# Antibody Fv variants against a Gemmata helix-turn-helix domain protein

Target, a helix-turn-helix domain protein from Gemmata: MARPATPMFPEPTAEEICSEGALSPDGAAEFTSLSRPEIDRAIARGEIEIFRYGRRVLIAKREAVRWLATYLEASRQNAGRI

Starting Fv, numbered sequentially along each chain: VH: QVQLVQSGGGLVKPGGSLRLSCAASGFTVGDNRMSWIRQAPGKGLEWVSDISAGTGDTEYADFVKGRLTISRDNVKNSMYLHMNSLRVEDTAVYYCARVRYHALVWGQGTLVTVSA VL: EIVMTQSPGTLSLSPGETATLSCRASQMISSIHLAWYQQRRGQAPRLLIYGASTRATDTPDRFRGSGSGTDFILTISRLEPEDFAVYYCQYDSGTSFTFGQGTKLEIK

The predicted pose of the binder on its target:
Amino acid sequence: MARPATPMFPEPTAEEICSEGALSPDGAAEFTSLSRPEIDRAIARGEIEIFRYGRRVLIAKREAVRWLATYLEASRQNAGRI
Amino acid sequence: QVQLVQSGGGLVKPGGSLRLSCAASGFTVGDNRMSWIRQAPGKGLEWVSDISAGTGDTEYADFVKGRLTISRDNVKNSMYLHMNSLRVEDTAVYYCARVRYHALVWGQGTLVTVSA
Amino acid sequence: EIVMTQSPGTLSLSPGETATLSCRASQMISSIHLAWYQQRRGQAPRLLIYGASTRATDTPDRFRGSGSGTDFILTISRLEPEDFAVYYCQYDSGTSFTFGQGTKLEIK
């Protein structure tokens, strides 16, 4: 059944996204080897998706991997000068 | 279900004011970067303003300096565009949008007509 | 400031043909900041492609995004009647958006 709502991005289920656990923002910085301010900036710009458990901001580990992979892909494109 | 529902448009005389509303459901406005974009009749898309996720930092296109103000209300889960000192050239359909992965997911739009 | 320039301004084709729409950035940009939108008459824009080449959920596989650096292409194979619309490319600086001026795809 088609809905009149705004189109959505392809979304894995919440169970799929969280299948490898979640990180705090500090945990995401540690996991990606980036600074906490870089994680905060990514959140502010909408580059990395968050969710909440109570007051806690969480980042699914799969989302952190996806986001980090965008940097790898960009690096490959610059190096190759495609 | 993720949805953006806009309201608050209409006809106003030059120099007048309006407040456009964008009510969100299925996600938390304050946790998302949100944007306003406009489109004059028969013309292309023009970015107006952004508000950042979390911190609520705002950015504006040069043409709107001081006349349009973006804000949000996390209790009502809504975003607003406060419009002042309106000019005929501000006549456009105004879209609110949620930002994800550097792309926009659009509301239905609301028409603002500025006419003497 | 980055300018996004689309070409052609208007493209006249028949159903079943293949459309090729171009979007050029005034300087090199990362593909992850590039998106494409379709706008049918009287409707809000609809996301087709993000990250230059990733299709949104409802985007048919006949829509393909490609390109990097300064040159990006939207290819629409096997044109359907509903594909005749205006198409916009978009760059996200992280704090602002810039759109191309649009390409109108019209039925011949």
């Amino acid at each position: 059944m088609a809905r009149p709502a705004t189109p959505m991005f392809p979304e894995p289920t919440a169970e799929e996204i969280c299948s490898e656990g979640a990180l705090s923002p500090d945990g995401a910085a540690e996991f990606t080897s980036l600074s906490r301010p870089e994680i905060d900036r990514a959140i502010a710009r909408g580059e990395i998706e968050i969710f909440r458990y109570g007051r806690r901001v969480l980042i699914a580990k799969r989302e952190a991997v996806r986001w980090l992979a965008t940097y790898l892909e960009a690096s490959r494109q610059n190096a190759g000068r495609i | 279900q993720v949805q953006l529902v806009q309201s608050g448009g209409g006809l106003v005389k030059p120099g007048g004011s309006l407040r456009l509303s964008c009510a969100a459901s299925g996600f938390t406005v304050g946790d998302n970067r949100m944007s306003w974009i406009r489109q004059a009749p028969g013309k292309g898309l023009e970015w107006v303003s952004d508000i950042s996720a979390g911190t609520g930092d705002t950015e504006y296109a040069d043409f709107v300096k001081g006349r349009l103000t973006i804000s949000r209300d996390n209790v009502k889960n809504s975003m607003y565009l406060h419009m002042n000192s309106l000019r005929v050239e501000d006549t456009a359909v105004y879209y609110c949008a949620r930002v994800r992965y550097h792309a926009l997911v659009w509301g239905q739009g609301t028409l603002v007509t500025v006419s003497a | 400031e980055i300018v996004m320039t689309q070409s052609p301004g208007t493209l006249s084709l028949s159903p079943g043909e293949t459309a090729t729409l171009s979007c050029r950035a005034s300087q090199m940009i990362s593909s992850i900041h590039l998106a494409w939108y379709q706008q049918r008459r009287g409707q809000a824009p609809r996301l087709l492609i993000y990250g230059a080449s990733t299709r949104a959920t409802d985007t048919p596989d006949r829509f393909r995004g490609s390109g990097s650096g300064t040159d990006f292409i939207l290819t629409i194979s096997r044109l359907e009647p509903e594909d005749f619309a205006v198409y916009y490319c978009q760059y996200d600086s992280g704090t602002s958006f810039t759109f191309g001026q649009g390409t109108k795809l019209e039925i011949k």

All structures were generated by a model, and all effects on binding were computed from them rather than measured.

## Light Y to F at position 50

Changing light framework Y to F at position 50 was predicted to be neutral. Both rings packed against target F9, and F50 also reached target P10, suggesting that the hydroxyl mattered little. The starting design was retained.

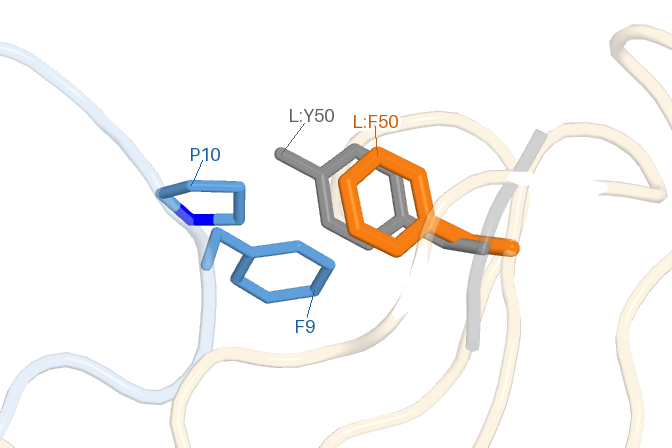
Light Y to F at position 50 beside target F9 and P10, with the old side chain gray, the new one orange and target residues blue. Here and below, any dashes link polar atoms that lie close in one sampled model; the text follows the consensus of the predictions, so the two can differ.

## Heavy D to Q at position 31, light A to W at 56

Heavy D to Q at position 31 with light A to W at position 56 was predicted to weaken binding. Heavy D31, in CDR-H1, had packed against target I50 and formed a salt bridge with target R52, while light A56 had grazed target M8. The variant could not be placed reliably, so neither lost charge nor added bulk could be singled out.

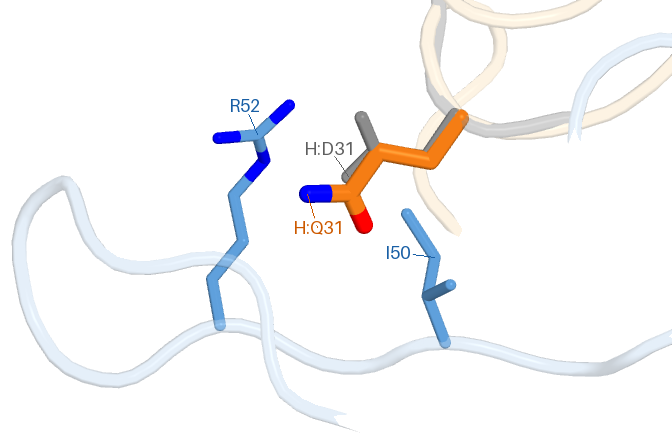
Heavy D to Q at position 31, overlaid on the earlier pose with target I50 and R52.

## Heavy D to E at position 31, S to G at 52

A variant carrying heavy D to E at position 31 and S to G at position 52 was less likely to bind, by the model. E kept the negative charge on a longer side chain, and G removed the side chain that had rested on target A44. The resulting pose was too uncertain to separate these effects.

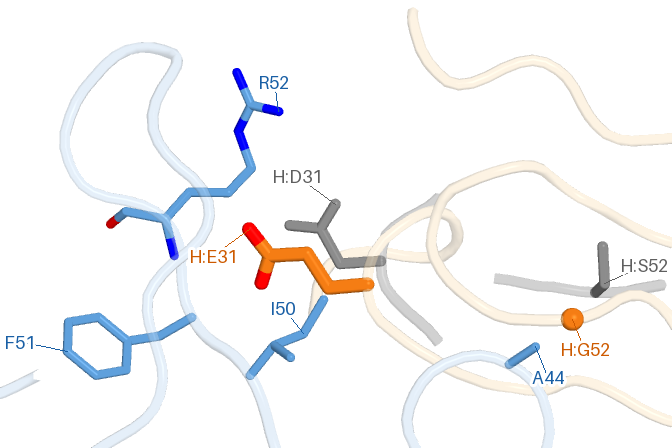
Heavy D to E at position 31 and S to G at 52, with target A44, I50 and R52.

## Heavy R to G at position 100, V to M at 105

In CDR-H3, heavy R to G at position 100 with V to M at position 105 was predicted to impair binding. Both original residues had packed against target F9, and heavy R100 had formed salt bridges with target E11 and E49. Losing that charge was a plausible cause, although no dependable pose emerged.

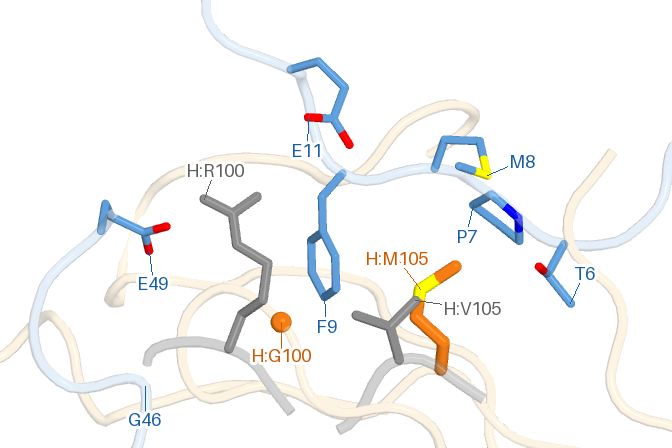
Heavy R to G at position 100 and V to M at 105, with target F9, E11 and E49.

## Heavy G to V at position 54

Heavy G to V at position 54, in CDR-H2, was predicted to strengthen binding greatly. G54 had made no stable contact, whereas V54 packed against target I43, probably burying exposed hydrophobic surface. This variant became the best design so far.

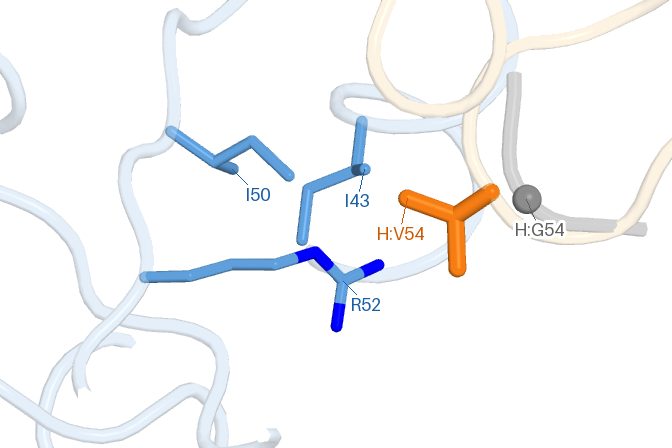
Heavy G to V at position 54, with target I43, I50 and R52.

## Light A to F at position 56, T to L at 95

Light A to F at position 56 plus T to L at position 95 was predicted to be deleterious. F56 extended packing from target M8 to F9, but neighboring light T57 lost its backbone hydrogen bond with target M8. Light L95 gave up a marginal contact with target R45. These losses may have outweighed the added packing and a hydrogen bond gained between light S31 and target Q77.

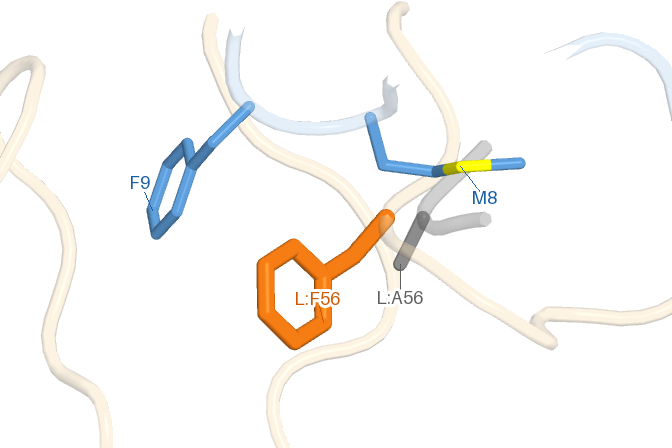
Light A to F at position 56, with target M8 and F9.

## Heavy H to G at position 102, light I to R at 32

With heavy H to G at position 102 and light I to R at position 32, the Fv was predicted to bind more tightly. Heavy G102 gave up packing against target E47. In CDR-L1, where I32 had only brushed target T70, R32 formed a salt bridge with target E47, hydrogen-bonded to target T70 and Y71, and packed along the helix to A74.

The pose shifted, adding a backbone hydrogen bond between heavy Y101 and target G46, and light S31 bonded to target Q77. The long, charged arginine appeared to suit this site, although neither change was isolated. Both were carried forward.

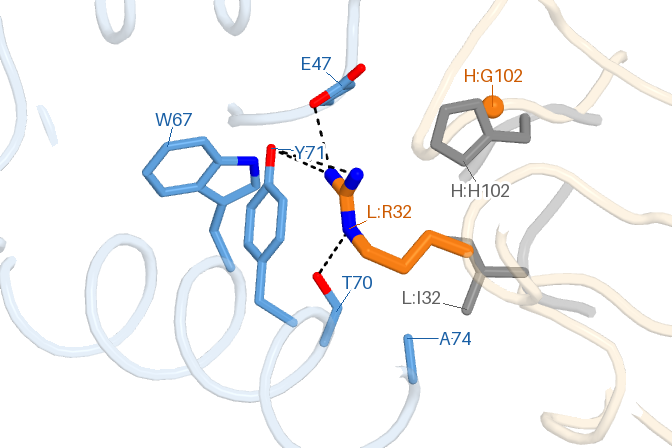
Light I to R at position 32 and heavy H to G at 102, with target E47, T70, Y71 and A74.

## Heavy D to T at position 31

Heavy D to T at position 31 was predicted to weaken binding sharply. T31 still packed against target I50 and R52 but could not form the salt bridge, suggesting that packing alone was insufficient here.

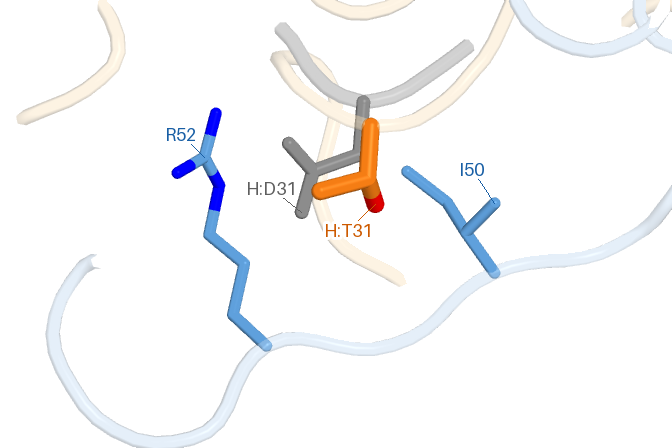
Heavy D to T at position 31, with target I50 and R52.

## Light T to S at position 57

Light T to S at position 57, in CDR-L2, was predicted to be neutral. Hydrogen bonds to the target M8 backbone gave way to glancing contacts along target M8 to E11. A new salt bridge between heavy R98 and target E49, and a hydrogen bond between heavy Y101 and target E63, may have compensated. T57 was retained.

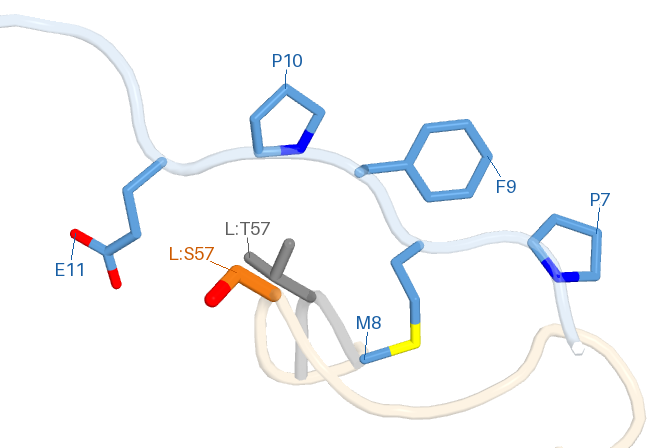
Light T to S at position 57, with target P7 through E11.

## Light T to Y at position 57

Light T to Y at position 57 left predicted binding about the same. Y57 kept the backbone-to-backbone hydrogen bond with target M8 and packed against target F9 and P10. Heavy R98 and Y101 again reached target E49 and E63. The position appeared tolerant of size, and T57 stayed.

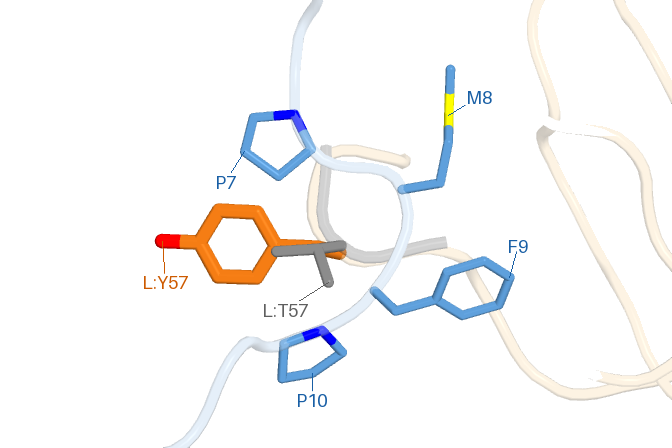
Light T to Y at position 57, with target M8, F9 and P10.

## Heavy R to E at position 33, Y to D at 101, light T to S at 57

Combining heavy R to E at position 33, heavy Y to D at position 101 and light T to S at position 57 made binding much less likely, by the model. Heavy R33 had hydrogen-bonded to the target R45 backbone, and heavy Y101 had packed against target F9, E47 and R66. The variant had no reliable pose. Because light S57 alone had been tolerated, the heavy changes were the likelier cause, perhaps by bringing negative charge toward the target's glutamates.

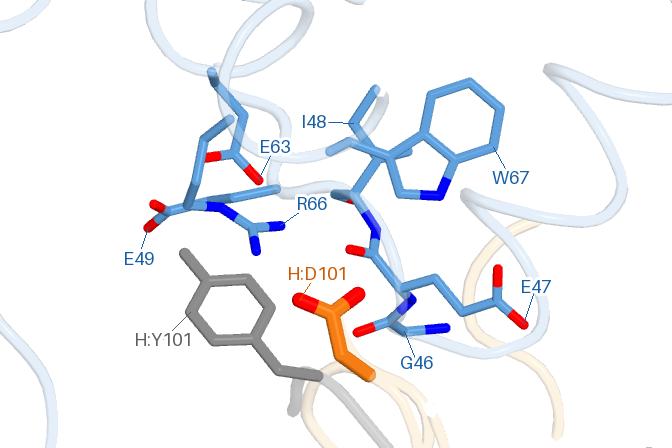
Heavy Y to D at position 101, overlaid on the earlier pose with target E47, E49, E63 and R66.

## Heavy D to N at position 31, light A to L at 56

Heavy D to N at position 31 with light A to L at position 56 was predicted to impair binding. Heavy N31 replaced the salt bridge to target R52 with a hydrogen bond. Light L56 packed against target P7, M8 and F9, where A56 had scarcely touched M8, but this apparently did not compensate.

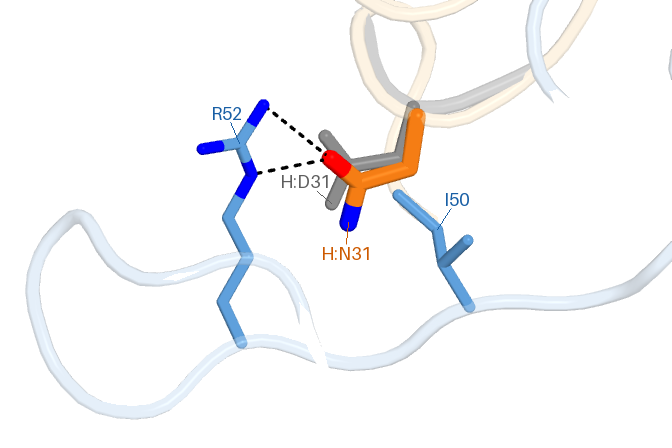
Heavy D to N at position 31, with target I50 and R52.

## Heavy D to N at position 31

On its own, heavy D to N at position 31 was also predicted to weaken binding. N31 still packed against target I50 and hydrogen-bonded to target R52. Since N resembles D in shape, the result pointed to the missing charge.

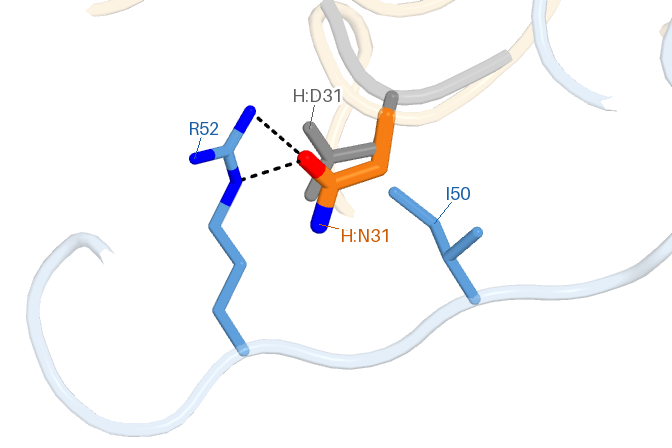
Heavy D to N at position 31 alone, with target I50 and R52.

## Heavy V to G at position 54, G to I at 102, light R to W at 32

Heavy V to G at position 54, heavy G to I at position 102 and light R to W at position 32 were together predicted to be strongly deleterious. They removed the valine that had met target I43 and the arginine that had paired with target E47, and added bulk to CDR-H3. No trustworthy pose was available to apportion the loss.

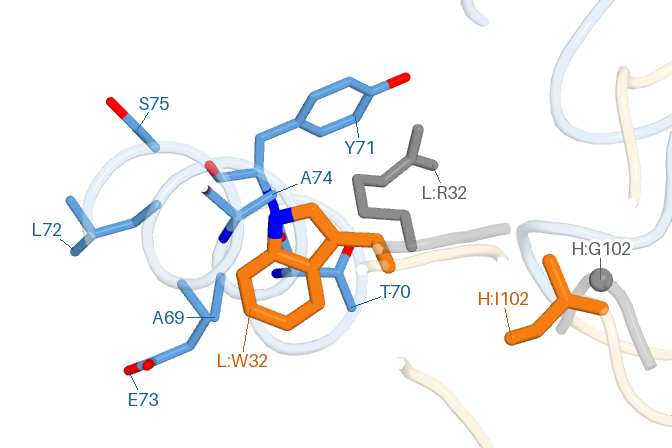
Light R to W at position 32 and heavy G to I at 102, overlaid on the earlier pose with target T70, Y71 and A74.

## Heavy V to A at position 54, G to Y at 102

The variant with heavy V to A at position 54 and G to Y at position 102 was predicted to bind far more weakly. The shorter A54 only grazed target I43, although heavy A53 now packed there. Y102 packed against and hydrogen-bonded to target E47, but heavy Y101 lost its backbone bond with target G46. Reduced hydrophobic contact, crowding in CDR-H3 or both may have been responsible.

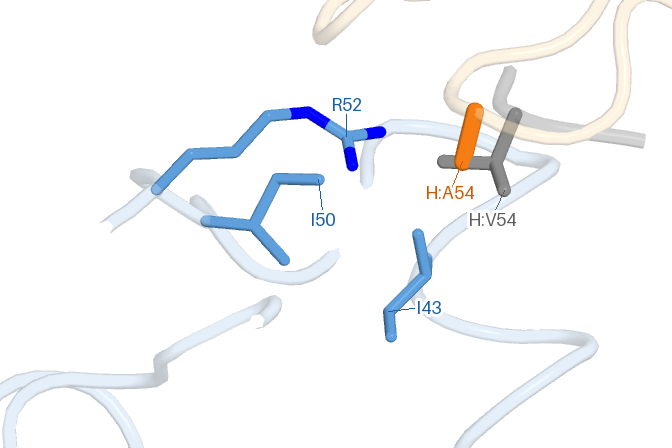
Heavy V to A at position 54, with target I43, I50 and R52.

## Heavy G to N at position 102, light H to L at 33, Y to N at 50

Heavy G to N at position 102, with light H to L at position 33 and Y to N at position 50, was predicted to improve binding. Heavy N102 packed against target E47, while light L33 lost a faint contact with that residue and light N50 no longer met target F9. Heavy R98 and Y101 engaged target E49 and E63, but they had also done so in neutral variants, so the contacts did not fully explain the gain. This became the best design so far.

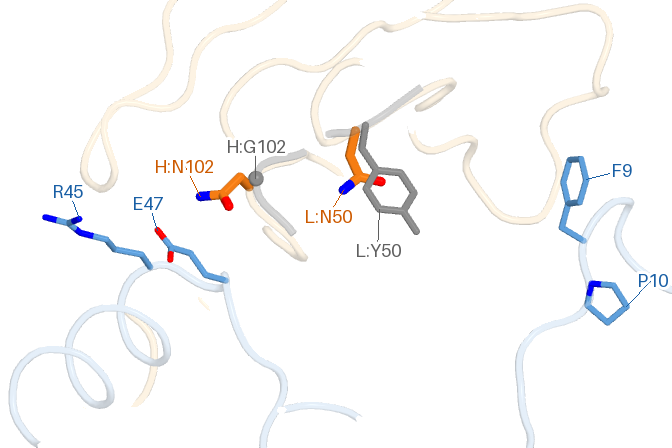
Light Y to N at position 50 and heavy G to N at 102, with target F9, P10 and E47.

## Heavy Y to H at position 101, light R to K at 55

Heavy Y to H at position 101 with light R to K at position 55 was predicted to be neutral. H101 preserved the contacts with target G46, E63 and R66 and added a hydrogen bond to R66, suggesting that either polar ring could serve. Neither light R55 nor K55 made a stable contact. The changes were not kept.

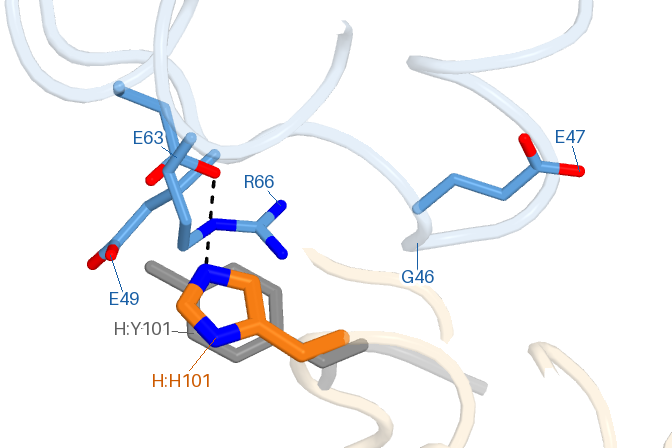
Heavy Y to H at position 101, with target G46, E63 and R66.

## Final design and target preferences

The best design overall carried heavy V54 and N102 with light R32, L33 and N50. It had a confidently modelled interface and was predicted to bind far more tightly than the starting Fv.

Final sequence: VH: QVQLVQSGGGLVKPGGSLRLSCAASGFTVGDNRMSWIRQAPGKGLEWVSDISAVTGDTEYADFVKGRLTISRDNVKNSMYLHMNSLRVEDTAVYYCARVRYNALVWGQGTLVTVSA VL: EIVMTQSPGTLSLSPGETATLSCRASQMISSRLLAWYQQRRGQAPRLLINGASTRATDTPDRFRGSGSGTDFILTISRLEPEDFAVYYCQYDSGTSFTFGQGTKLEIK

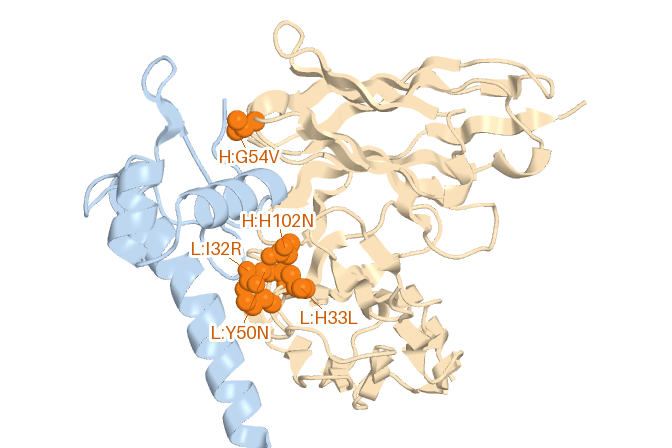
The final complex, with the target pale blue, the binder pale orange and side chains differing from the start as orange spheres.

The predictions favored complementary charges: D at heavy 31 against target R52, R at heavy 98 and 100 against the target's E49 and E11 patch, and R at light 32 against target E47 and the helix bearing T70 and Y71. Only the aspartate was tested by single changes. Heavy R33 and A53 held the target backbone at R45 and A44, and a polar ring at heavy 101 suited target E63 and R66.

V at heavy 54 gave the clearest single predicted gain, although heavy A53 made the steady contact with target I43 in the final model. Small G or N at heavy 102 accompanied predicted improvements, while light 50 and 57 tolerated different side chains.

The predictions argued against replacing heavy D31. With less certainty, since these changes came in combinations, they also disfavored shrinking heavy V54, removing the interface arginines, and placing D at heavy 101, I or Y at heavy 102, or bulky residues at light 56.